An arginine stands out at this site on 2-dehydropantoate 2-reductase from Actinomycetota, projecting its positive charge from a helix beside a patch of nonpolar side chains. The binder facing it is a 91-residue minibinder.

Target sequence: MTDKTTANYVIHGAGGIGCVVAARLAQAGQRVSLIARGDHLLALQQKGLQVHGDTSGKWKLPAASHANDLNIDEHTIILLTMKTDDTFKAVEQHQEIYRDLPIICFQNGVTNEAWLTKRNFLTYGCTVMVGAGITKPGVVRHSGGKMLEIGSWPSGVDNLCLRITKDLQLSGMEANVDENIENGKWGKLVRNLSNAYLALTDLSVQEASCLQEDRFFIADVNEEAANVTEAAGLFVRSIGKRNLREQIDHLRTGGVWPARPPVTETNRSYPSTWQDLKAKRGSVEVDHFNGAIVRLGEIHGVETPLNRVLRDLCRDAASRLLDPGTETCESLRNAAKNTDRSARGGT

Starting binder: MKELEFEFLGFKFKLVAKGDKLVLYVKDEDGEWKEVDSADAEEVLSISGFLELLEDVFIFMDDVFLNNGPDKEEANRILEELKKAFRKTKE

In silico complex, binder last:
Amino acid sequence: MTDKTTANYVIHGAGGIGCVVAARLAQAGQRVSLIARGDHLLALQQKGLQVHGDTSGKWKLPAASHANDLNIDEHTIILLTMKTDDTFKAVEQHQEIYRDLPIICFQNGVTNEAWLTKRNFLTYGCTVMVGAGITKPGVVRHSGGKMLEIGSWPSGVDNLCLRITKDLQLSGMEANVDENIENGKWGKLVRNLSNAYLALTDLSVQEASCLQEDRFFIADVNEEAANVTEAAGLFVRSIGKRNLREQIDHLRTGGVWPARPPVTETNRSYPSTWQDLKAKRGSVEVDHFNGAIVRLGEIHGVETPLNRVLRDLCRDAASRLLDPGTETCESLRNAAKNTDRSARGGT
Amino acid sequence: MKELEFEFLGFKFKLVAKGDKLVLYVKDEDGEWKEVDSADAEEVLSISGFLELLEDVFIFMDDVFLNNGPDKEEANRILEELKKAFRKTKE
Repeated sequence: MTDKTTANYVIHGAGGIGCVVAARLAQAGQRVSLIARGDHLLALQQKGLQVHGDTSGKWKLPAASHANDLNIDEHTIILLTMKTDDTFKAVEQHQEIYRDLPIICFQNGVTNEAWLTKRNFLTYGCTVMVGAGITKPGVVRHSGGKMLEIGSWPSGVDNLCLRITKDLQLSGMEANVDENIENGKWGKLVRNLSNAYLALTDLSVQEASCLQEDRFFIADVNEEAANVTEAAGLFVRSIGKRNLREQIDHLRTGGVWPARPPVTETNRSYPSTWQDLKAKRGSVEVDHFNGAIVRLGEIHGVETPLNRVLRDLCRDAASRLLDPGTETCESLRNAAKNTDRSARGGT
Repeated sequence: MKELEFEFLGFKFKLVAKGDKLVLYVKDEDGEWKEVDSADAEEVLSISGFLELLEDVFIFMDDVFLNNGPDKEEANRILEELKKAFRKTKE
């Protein structure tokens, strides 16, 4: 018996994060269906969804390759959880169905919300601190994190935000509303700017935390972002205890830095961009992180040579299916100097 | 007076009770304990508060935690030790 006020959640992009959210909402009694592709879709239809880890269980949810084969009504809420590169085509293929429905972007970066807003979709942002991935068709692991922040794009909180947040809270997620969701997503974006550096140099978080040259490189990348976002009049919310300028100072002068761990048994922890290269995915999200900084700098006349080099070289490494570790701190700094010279000398 | 030494992600740490706060130290390359940060004891005794206290020492701490299940398991184990070490004073 469907209550006329009951939301109908459609998870578009049944990847790791999408499936965890779907499972949580379904377990809490919400109407939930999935849009997926390929062998994963077939497994979801035949065997259902299985999740392991911080979310655990099995669910049989309606799943299809297109919303036309799902039960769509006026209470439907679209959650976009696929990678940004797949979003534009997917939404265009659903344009008539999605036109008057709210769309919540769960993807990293700010590109999806901007694209949707320009096309007059009812757009919401979600900052996601959830680790999850498909381990095999129909099977997902929830590795950690439960925090979600939701707001109207680019700012504000309306009744839909409050409803979605409450539904997610009752599902056991750590969901909150965010009056300034764009500021929050820029904050998370800035924390991802160094992912490409670690991927290109094959550094773990432990290794990059120990050496001054790596910390200073990361500080310089972040300073370009600070200069650009300030020129643009954007407020970059810190996700942790420091705003962006305080973090830059911390990396350069303010921190107490630990003894280097032994090499023989590595506690080596890697960010998502490194993992995407290692898995040979063929693409990485660098255009939506470092690329966002470069594009904003071009608009506001602010140079971002380190971000540009990270974007270009990491995108190239991904498309060529290269392993992590094709660059050094020195090679990246040299490339940034040459890019500046080329940009000035290029006619 | 209470303190607990622990190792996390290959680094050596110490937490020392000081009033209502826990003060975090990390061992540097010279073998010296250096003060990093402090937080209210109540805040540190959760997984999110524990990780936030360590943020001064690690780049991308939450991305690491989200993507590395063994790191999360080790953090939870240490958190249980912290709860035992610092909640005994309630009695």

All structures and outcomes here are computed, from comparisons of predicted interfaces, and none is measured. Each variant is made from the working design, the best so far, and compared with it. Replacements are always in the binder.

## Variant 1

Problem: Which is predicted to bind more strongly, the working design or a variant with Ile59 to Met, Val64 to Trp, Asn68 to Glu and Lys72 to Pro?

Solution: The working design. In the loop after helix 2, Met59 still meets target Ile218 and Leu251 but loses Ala208 and the backbone hydrogen bond to Ser209. Trp64 leaves target Val205, Glu68 only grazes Ser269, and Pro72 gives up a salt bridge to target Asp54. Proline may also strain helix 4.

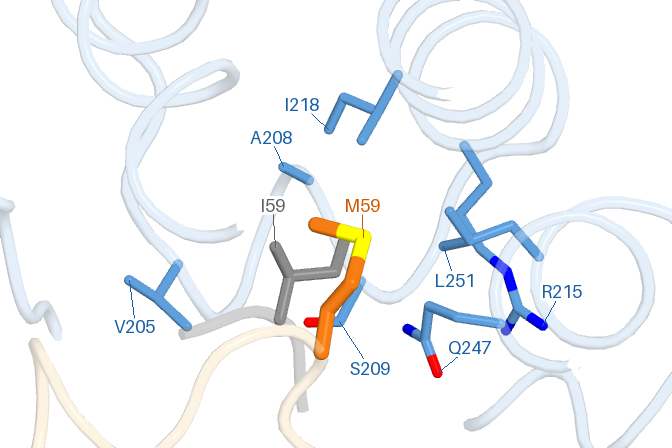
Ile59 to Met, with the old side chain gray, the new one orange, and target residues including Ala208, Ile218 and Leu251 blue. Each close-up shows one of several predicted models, with close polar atoms joined by dashes; the text goes by what most predictions agree on, which may be fewer bonds.

## Variant 2

Problem: Do Gly10 to Asn, Ile59 to Tyr, Phe60 to Ile and Lys72 to Gly give better predicted affinity?

Solution: No, predicted affinity is poorer. Asn10 and Tyr59 add hydrogen bonds to target Asn267 and Asn222, respectively. However, Tyr59 loses target Ala208 and Ser209, Ile60 lacks the ring's contact with target Arg191 and Ser194, and Gly72 makes no lasting contact. The new polar bonds apparently fail to compensate.

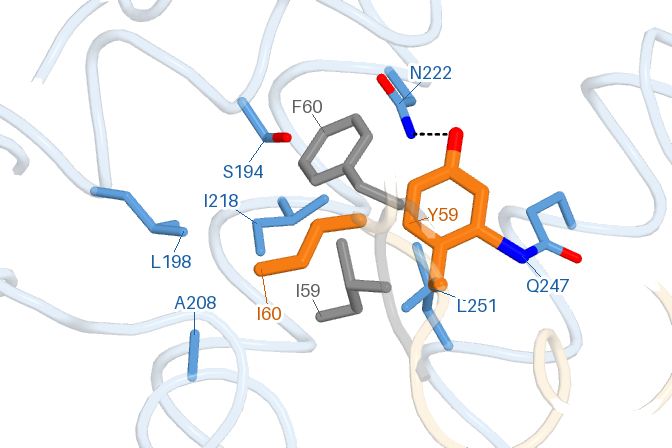
Ile59 to Tyr and Phe60 to Ile, with target Leu198, Ile218 and Asn222.

## Variant 3

Problem: What is the net effect on modelled binding of Phe11 to Val with Glu55 to Leu?

Solution: A predicted net loss. On strand 2, Phe11 spans target Gln206, Cys210, Pro258 and Pro261, whereas the smaller valine reaches only Pro261. On helix 2, uncharged Leu55 cannot keep the salt bridge to target Arg191. Either loss could be responsible.

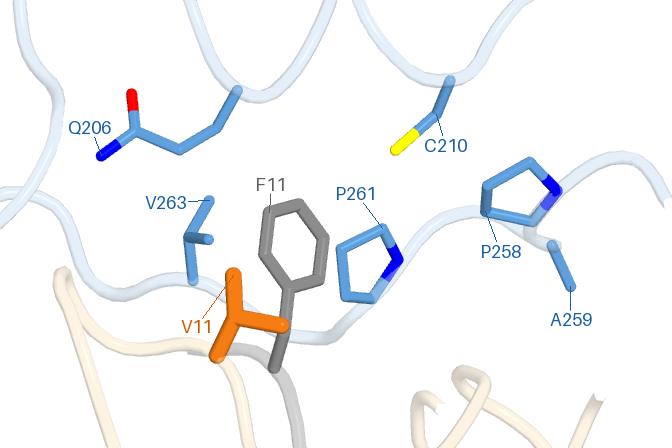
Phe11 to Val, with target Gln206, Cys210, Pro258 and Pro261.

## Variant 4

Problem: Briefly, what do Phe60 to Tyr and Val64 to Phe do to predicted binding?

Solution: Little, so the working design stays. The more polar Tyr60 keeps target Arg191 but loses Ser194 and Leu198. On helix 3, Phe64 rests against target Val205 and Ser269, as valine does. The contacts do not explain why the losses are tolerated.

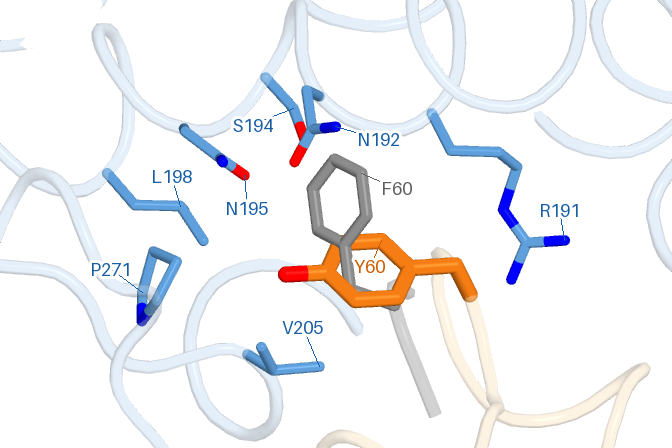
Phe60 to Tyr, with target Arg191, Ser194 and Leu198.

## Variant 5

Problem: Rank Lys27 to Tyr plus Glu55 to Asp against the working design: which is expected to bind more strongly?

Solution: The working design is predicted to be stronger. On strand 3, Tyr27 preserves the backbone hydrogen bond to target Ala259. The shorter Asp55 pairs with target Arg242 instead of Arg191, and binder Glu52 loses its backbone bond to target Lys241. This suggests that reach matters at position 55 as well as charge.

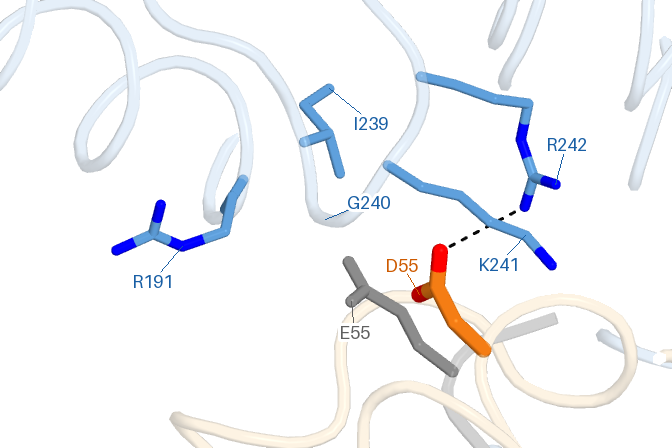
Glu55 to Asp, with target Arg191, Lys241 and Arg242.

## Variant 6

Problem: Does Glu29 to Pro with Asp56 to Ala improve computed affinity?

Solution: No, computed affinity falls. Ala56 gives up salt bridges to target Lys241 and Arg242, while Pro29, in a loop, settles against target Pro258. The binder shifts, separating its Phe11 from target Pro261 and breaking the backbone bond to target Ala259. That wider disturbance may matter more than the missing charge.

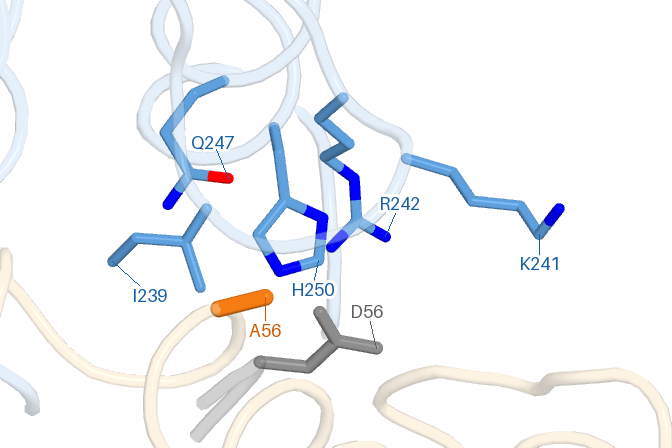
Asp56 to Ala, with target Lys241, Arg242 and His250.

## Variant 7

Problem: What net change in binding is predicted for Ile59 to Val with Lys72 to Met?

Solution: Essentially none, and neither replacement is kept. Valine, branched like isoleucine, retains target Ala208, Ile218 and Leu251 and the backbone bond to Ser209. Met72 finds no stable partner, which suggests that the salt bridge to target Asp54 is dispensable.

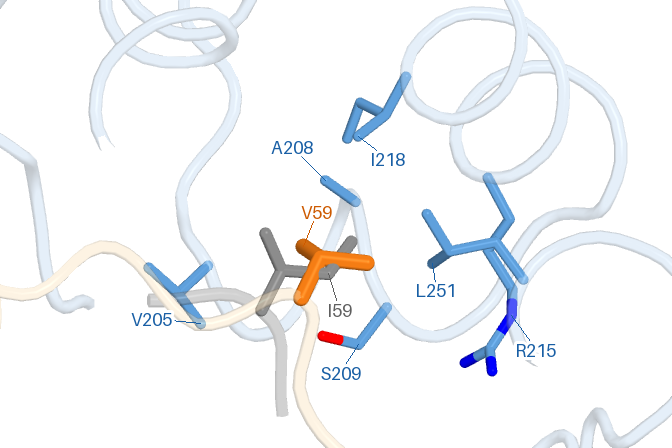
Ile59 to Val, with target Ala208, Ser209, Ile218 and Leu251.

## Variant 8

Problem: In short, how do Glu52 to Tyr, Leu53 to Ser, Phe58 to Lys and Ile59 to Val affect modelled binding?

Solution: They impair it greatly. The binder cannot be placed reliably, so its new contacts are unknown. Since variant 7 tolerates Val59, suspicion falls on the helix 2 replacements. Lys58 puts a charge where phenylalanine covers target Val205, and Ser53 may weaken the binder's own core.

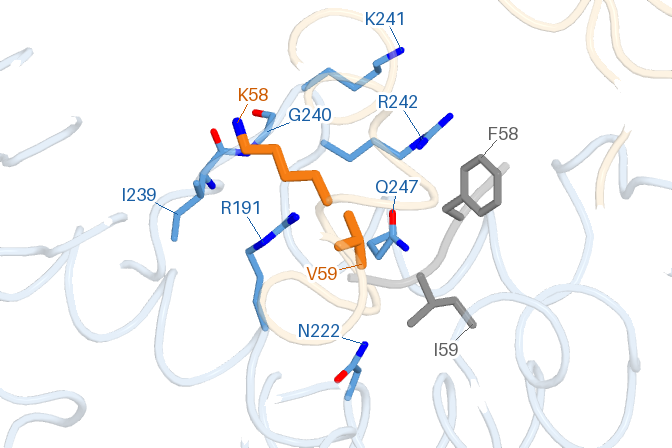
Ile59 to Val and Phe58 to Lys, laid onto the earlier design's pose, with target Arg191, Lys241 and Arg242.

## Variant 9

Problem: Which is modelled as the stronger binder, the working design or Val26 to Lys plus Glu55 to Tyr?

Solution: The working design. On strand 3, Lys26 trades valine's nonpolar contacts with target Val256 and Pro258 for Trp257. Tyr55 merely brushes target Arg191, so that salt bridge is lost again. Both changes plausibly contribute.

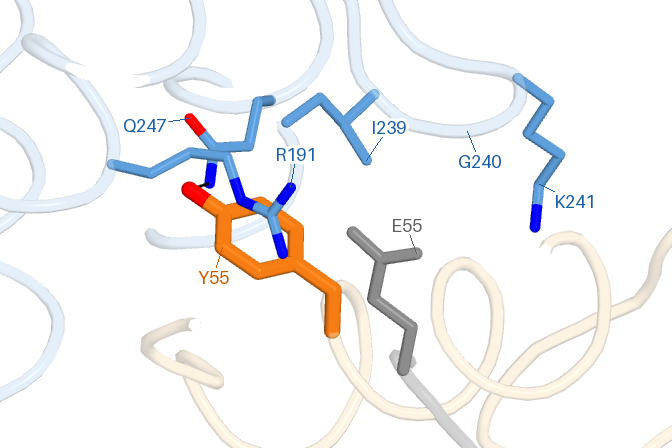
Glu55 to Tyr, with target Arg191, Ile239 and Gln247.

## Variant 10

Problem: Do Ser48 to Asn, Glu52 to Asp, Asp56 to Gly and Ile59 to His give better predicted affinity?

Solution: Yes, predicted affinity is better, and this becomes the working design. Along helix 2, Asn48 grazes target Met147 and Asp52 lies against target Gly240. Gly56 sheds aspartate's salt bridges but keeps the backbone bond to target His250, and His59 retains target Leu251. Binder Asp37 now pairs with target Arg242, and binder Ser38 gains a backbone bond to target Lys241. Strand 4 may thus take over at this basic loop, though no single replacement can be credited.

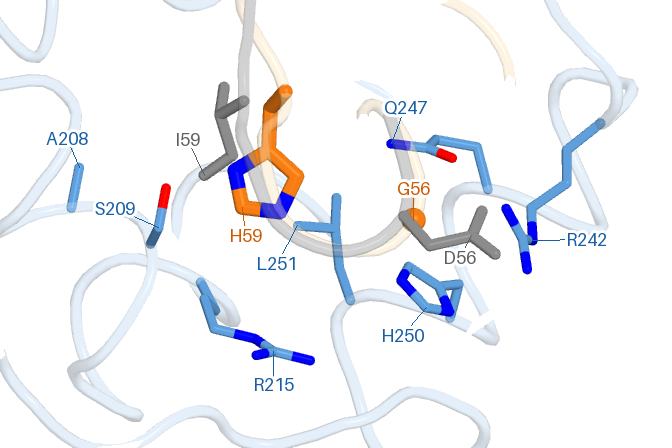
Ile59 to His and Asp56 to Gly, with target Arg242, His250 and Leu251.

## Variant 11

Problem: What is the expected net effect on binding of Lys27 to Met with Ile47 to Gln?

Solution: A predicted net gain, and both are carried forward. Met27 keeps the backbone bond to target Ala259, and position 47 on helix 2 has no persistent contact before or after. These contacts do not explain the gain. It may be indirect, since binder Asp52 now meets target Lys241 and binder Val57 gains a backbone bond to target Ser209.

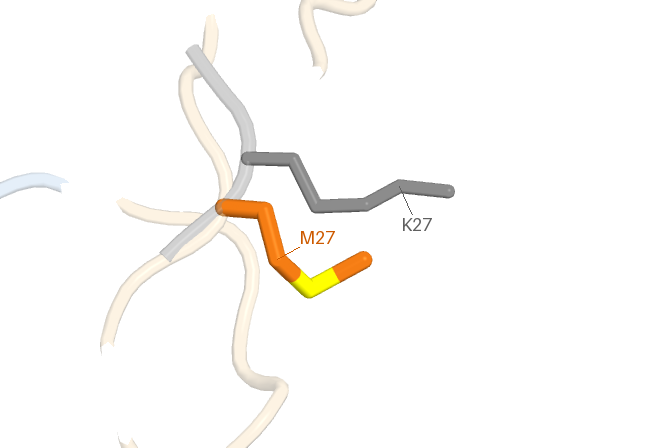
Lys27 to Met, with no target residue near enough to be drawn.

## Variant 12

Problem: Briefly, what do Ser38 to Glu and Lys72 to Met do to computed binding?

Solution: They improve it, and both join the working design. Glu38 loses the backbone bond to target Lys241. Met72 exchanges the salt bridge to target Asp54 for packing against Ser143 and Gly144, where a flexible, uncharged chain may fit well. Binder Gln47 and Asn48 gain hydrogen bonds to target Gly145 and Glu174, respectively. Met72 finds no such footing in variant 7, so any benefit probably depends on its surroundings.

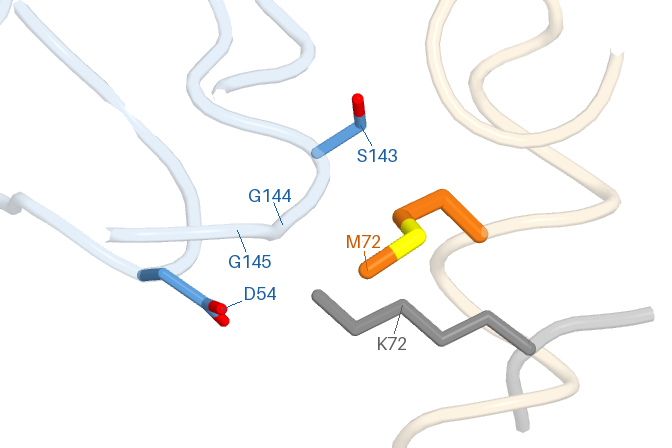
Lys72 to Met, with target Asp54, Ser143 and Gly144.

## Variant 13

Problem: Rank Phe11 to Leu plus Glu38 to Lys against the working design: which has stronger predicted binding?

Solution: The working design, by a wide margin. Leu11 keeps target Pro258 and Pro261 but loses Gln206, suggesting that a nonpolar chain is not enough without the ring's reach. Lys38, like glutamate, hardly meets target Lys241, although their like charges could repel.

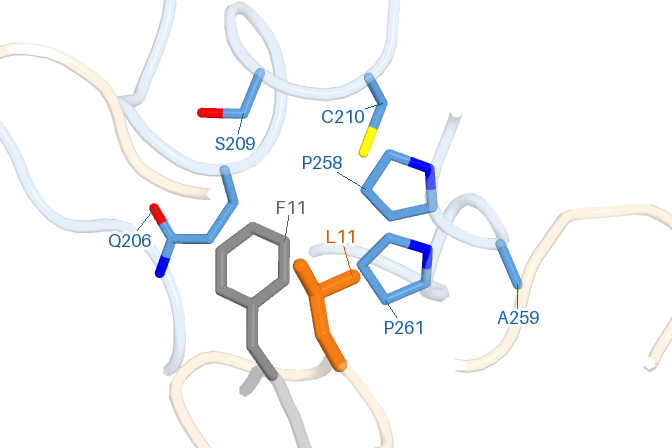
Phe11 to Leu, with target Gln206, Pro258 and Pro261.

## Variant 14

Problem: Does Phe11 to Gln with Glu35 to Asp raise expected affinity?

Solution: No, expected affinity is far poorer. Gln11 hydrogen bonds to the backbone of target Ala259 but loses Gln206 and Pro261, and binder Met27 loses its own bond to Ala259. Position 35 on strand 4 only skims target Val256 either way, making the missing ring the likelier cause.

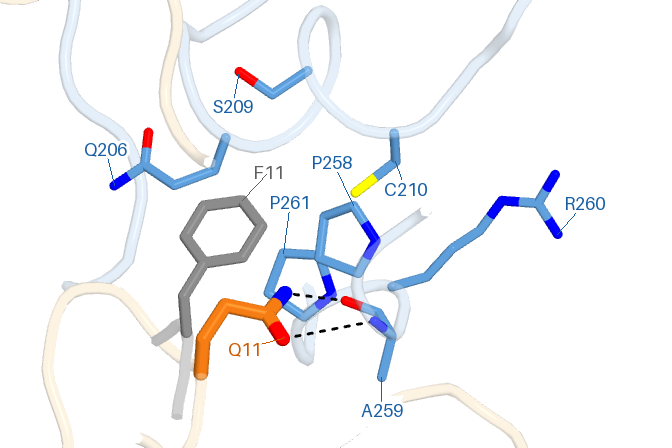
Phe11 to Gln, with target Gln206, Pro258, Ala259 and Pro261.

## Variant 15

Problem: What net effect do His59 to Val and Asp63 to Glu have on modelled binding?

Solution: A predicted net loss. His59 by now lies against target Gln247, His250 and Leu251, while valine reaches only Leu251. Binder Phe60 also loses target Leu244 and Gln247. On helix 3, the longer Glu63 adds hydrogen bonds to target Asn195 and Ser272, apparently without offsetting this. Valine, tolerated in variant 7, may suit the rearranged interface less well.

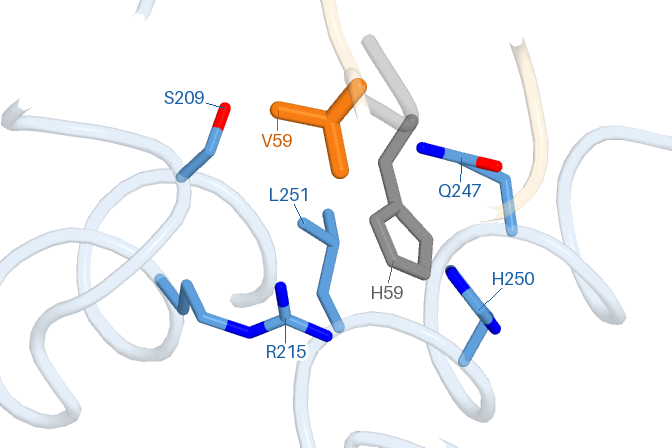
His59 to Val, with target Gln247, His250 and Leu251.

## Variant 16

Problem: In short, how do Phe11 to Trp and Asn67 to Phe affect predicted binding?

Solution: They impair it greatly. Trp11 keeps phenylalanine's partners and adds target Ser209, Cys210 and Ala259. On helix 3, Phe67 leaves target Ser272 and Gln275 for the region around Met129 and Gly144. Meanwhile, binder Phe60 loses target Leu244 and Gln247, and binder Met61 loses target Ala208. The bulkier rings may win local contacts at the expense of the overall fit.

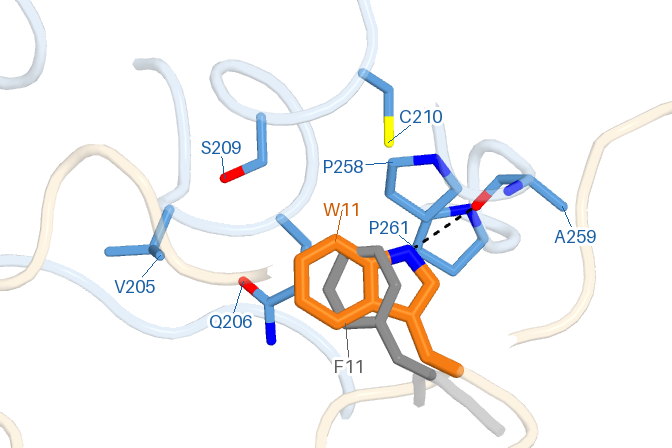
Phe11 to Trp, with target Gln206, Cys210, Pro258 and Pro261.

## The final design

The overall best is variant 12, predicted to bind far better than the starting design. It carries Lys27 to Met, Ser38 to Glu, Ile47 to Gln, Ser48 to Asn, Glu52 to Asp, Asp56 to Gly, Ile59 to His and Lys72 to Met.

Final sequence: MKELEFEFLGFKFKLVAKGDKLVLYVMDEDGEWKEVDEADAEEVLSQNGFLDLLEGVFHFMDDVFLNNGPDMEEANRILEELKKAFRKTKE

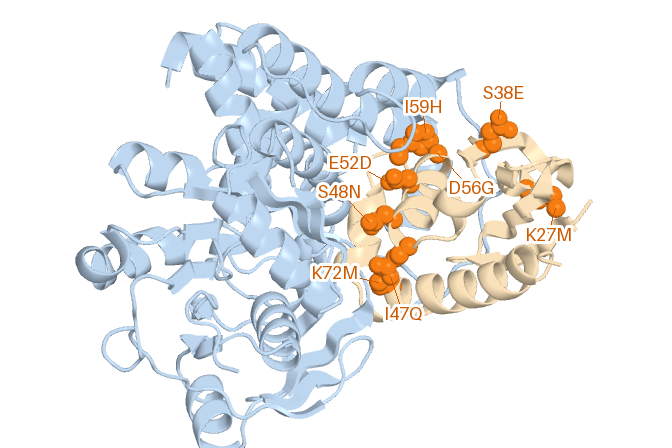
The whole final complex, with the target pale blue, the binder pale orange, and side chains that differ from the start as orange spheres.

The predictions favor phenylalanine at binder position 11, spanning target Gln206, Pro258 and Pro261, supported by nonpolar Val26 and a backbone bond from position 27 to target Ala259. Hydrophobic binder residues Phe58, Met61 and Val64 cover the patch around target Val205, while the rings of His59 and Phe60 lie along the helix bearing target Gln247. Acids at binder positions 37 and 62 pair with target Arg242 and Arg191. Amides at binder positions 47 and 48 supply hydrogen bonds, and Met72 rests on target Ser143 and Gly144.

Because replacements always come in groups, rules for single positions remain inferences. The predictions favor keeping Glu55, although it has no firm target contact in the final complex. They argue against smaller, polar or bulkier side chains at binder position 11, lysine at the nonpolar positions 26 and 58, and new hydrogen bonds that come at the cost of established packing.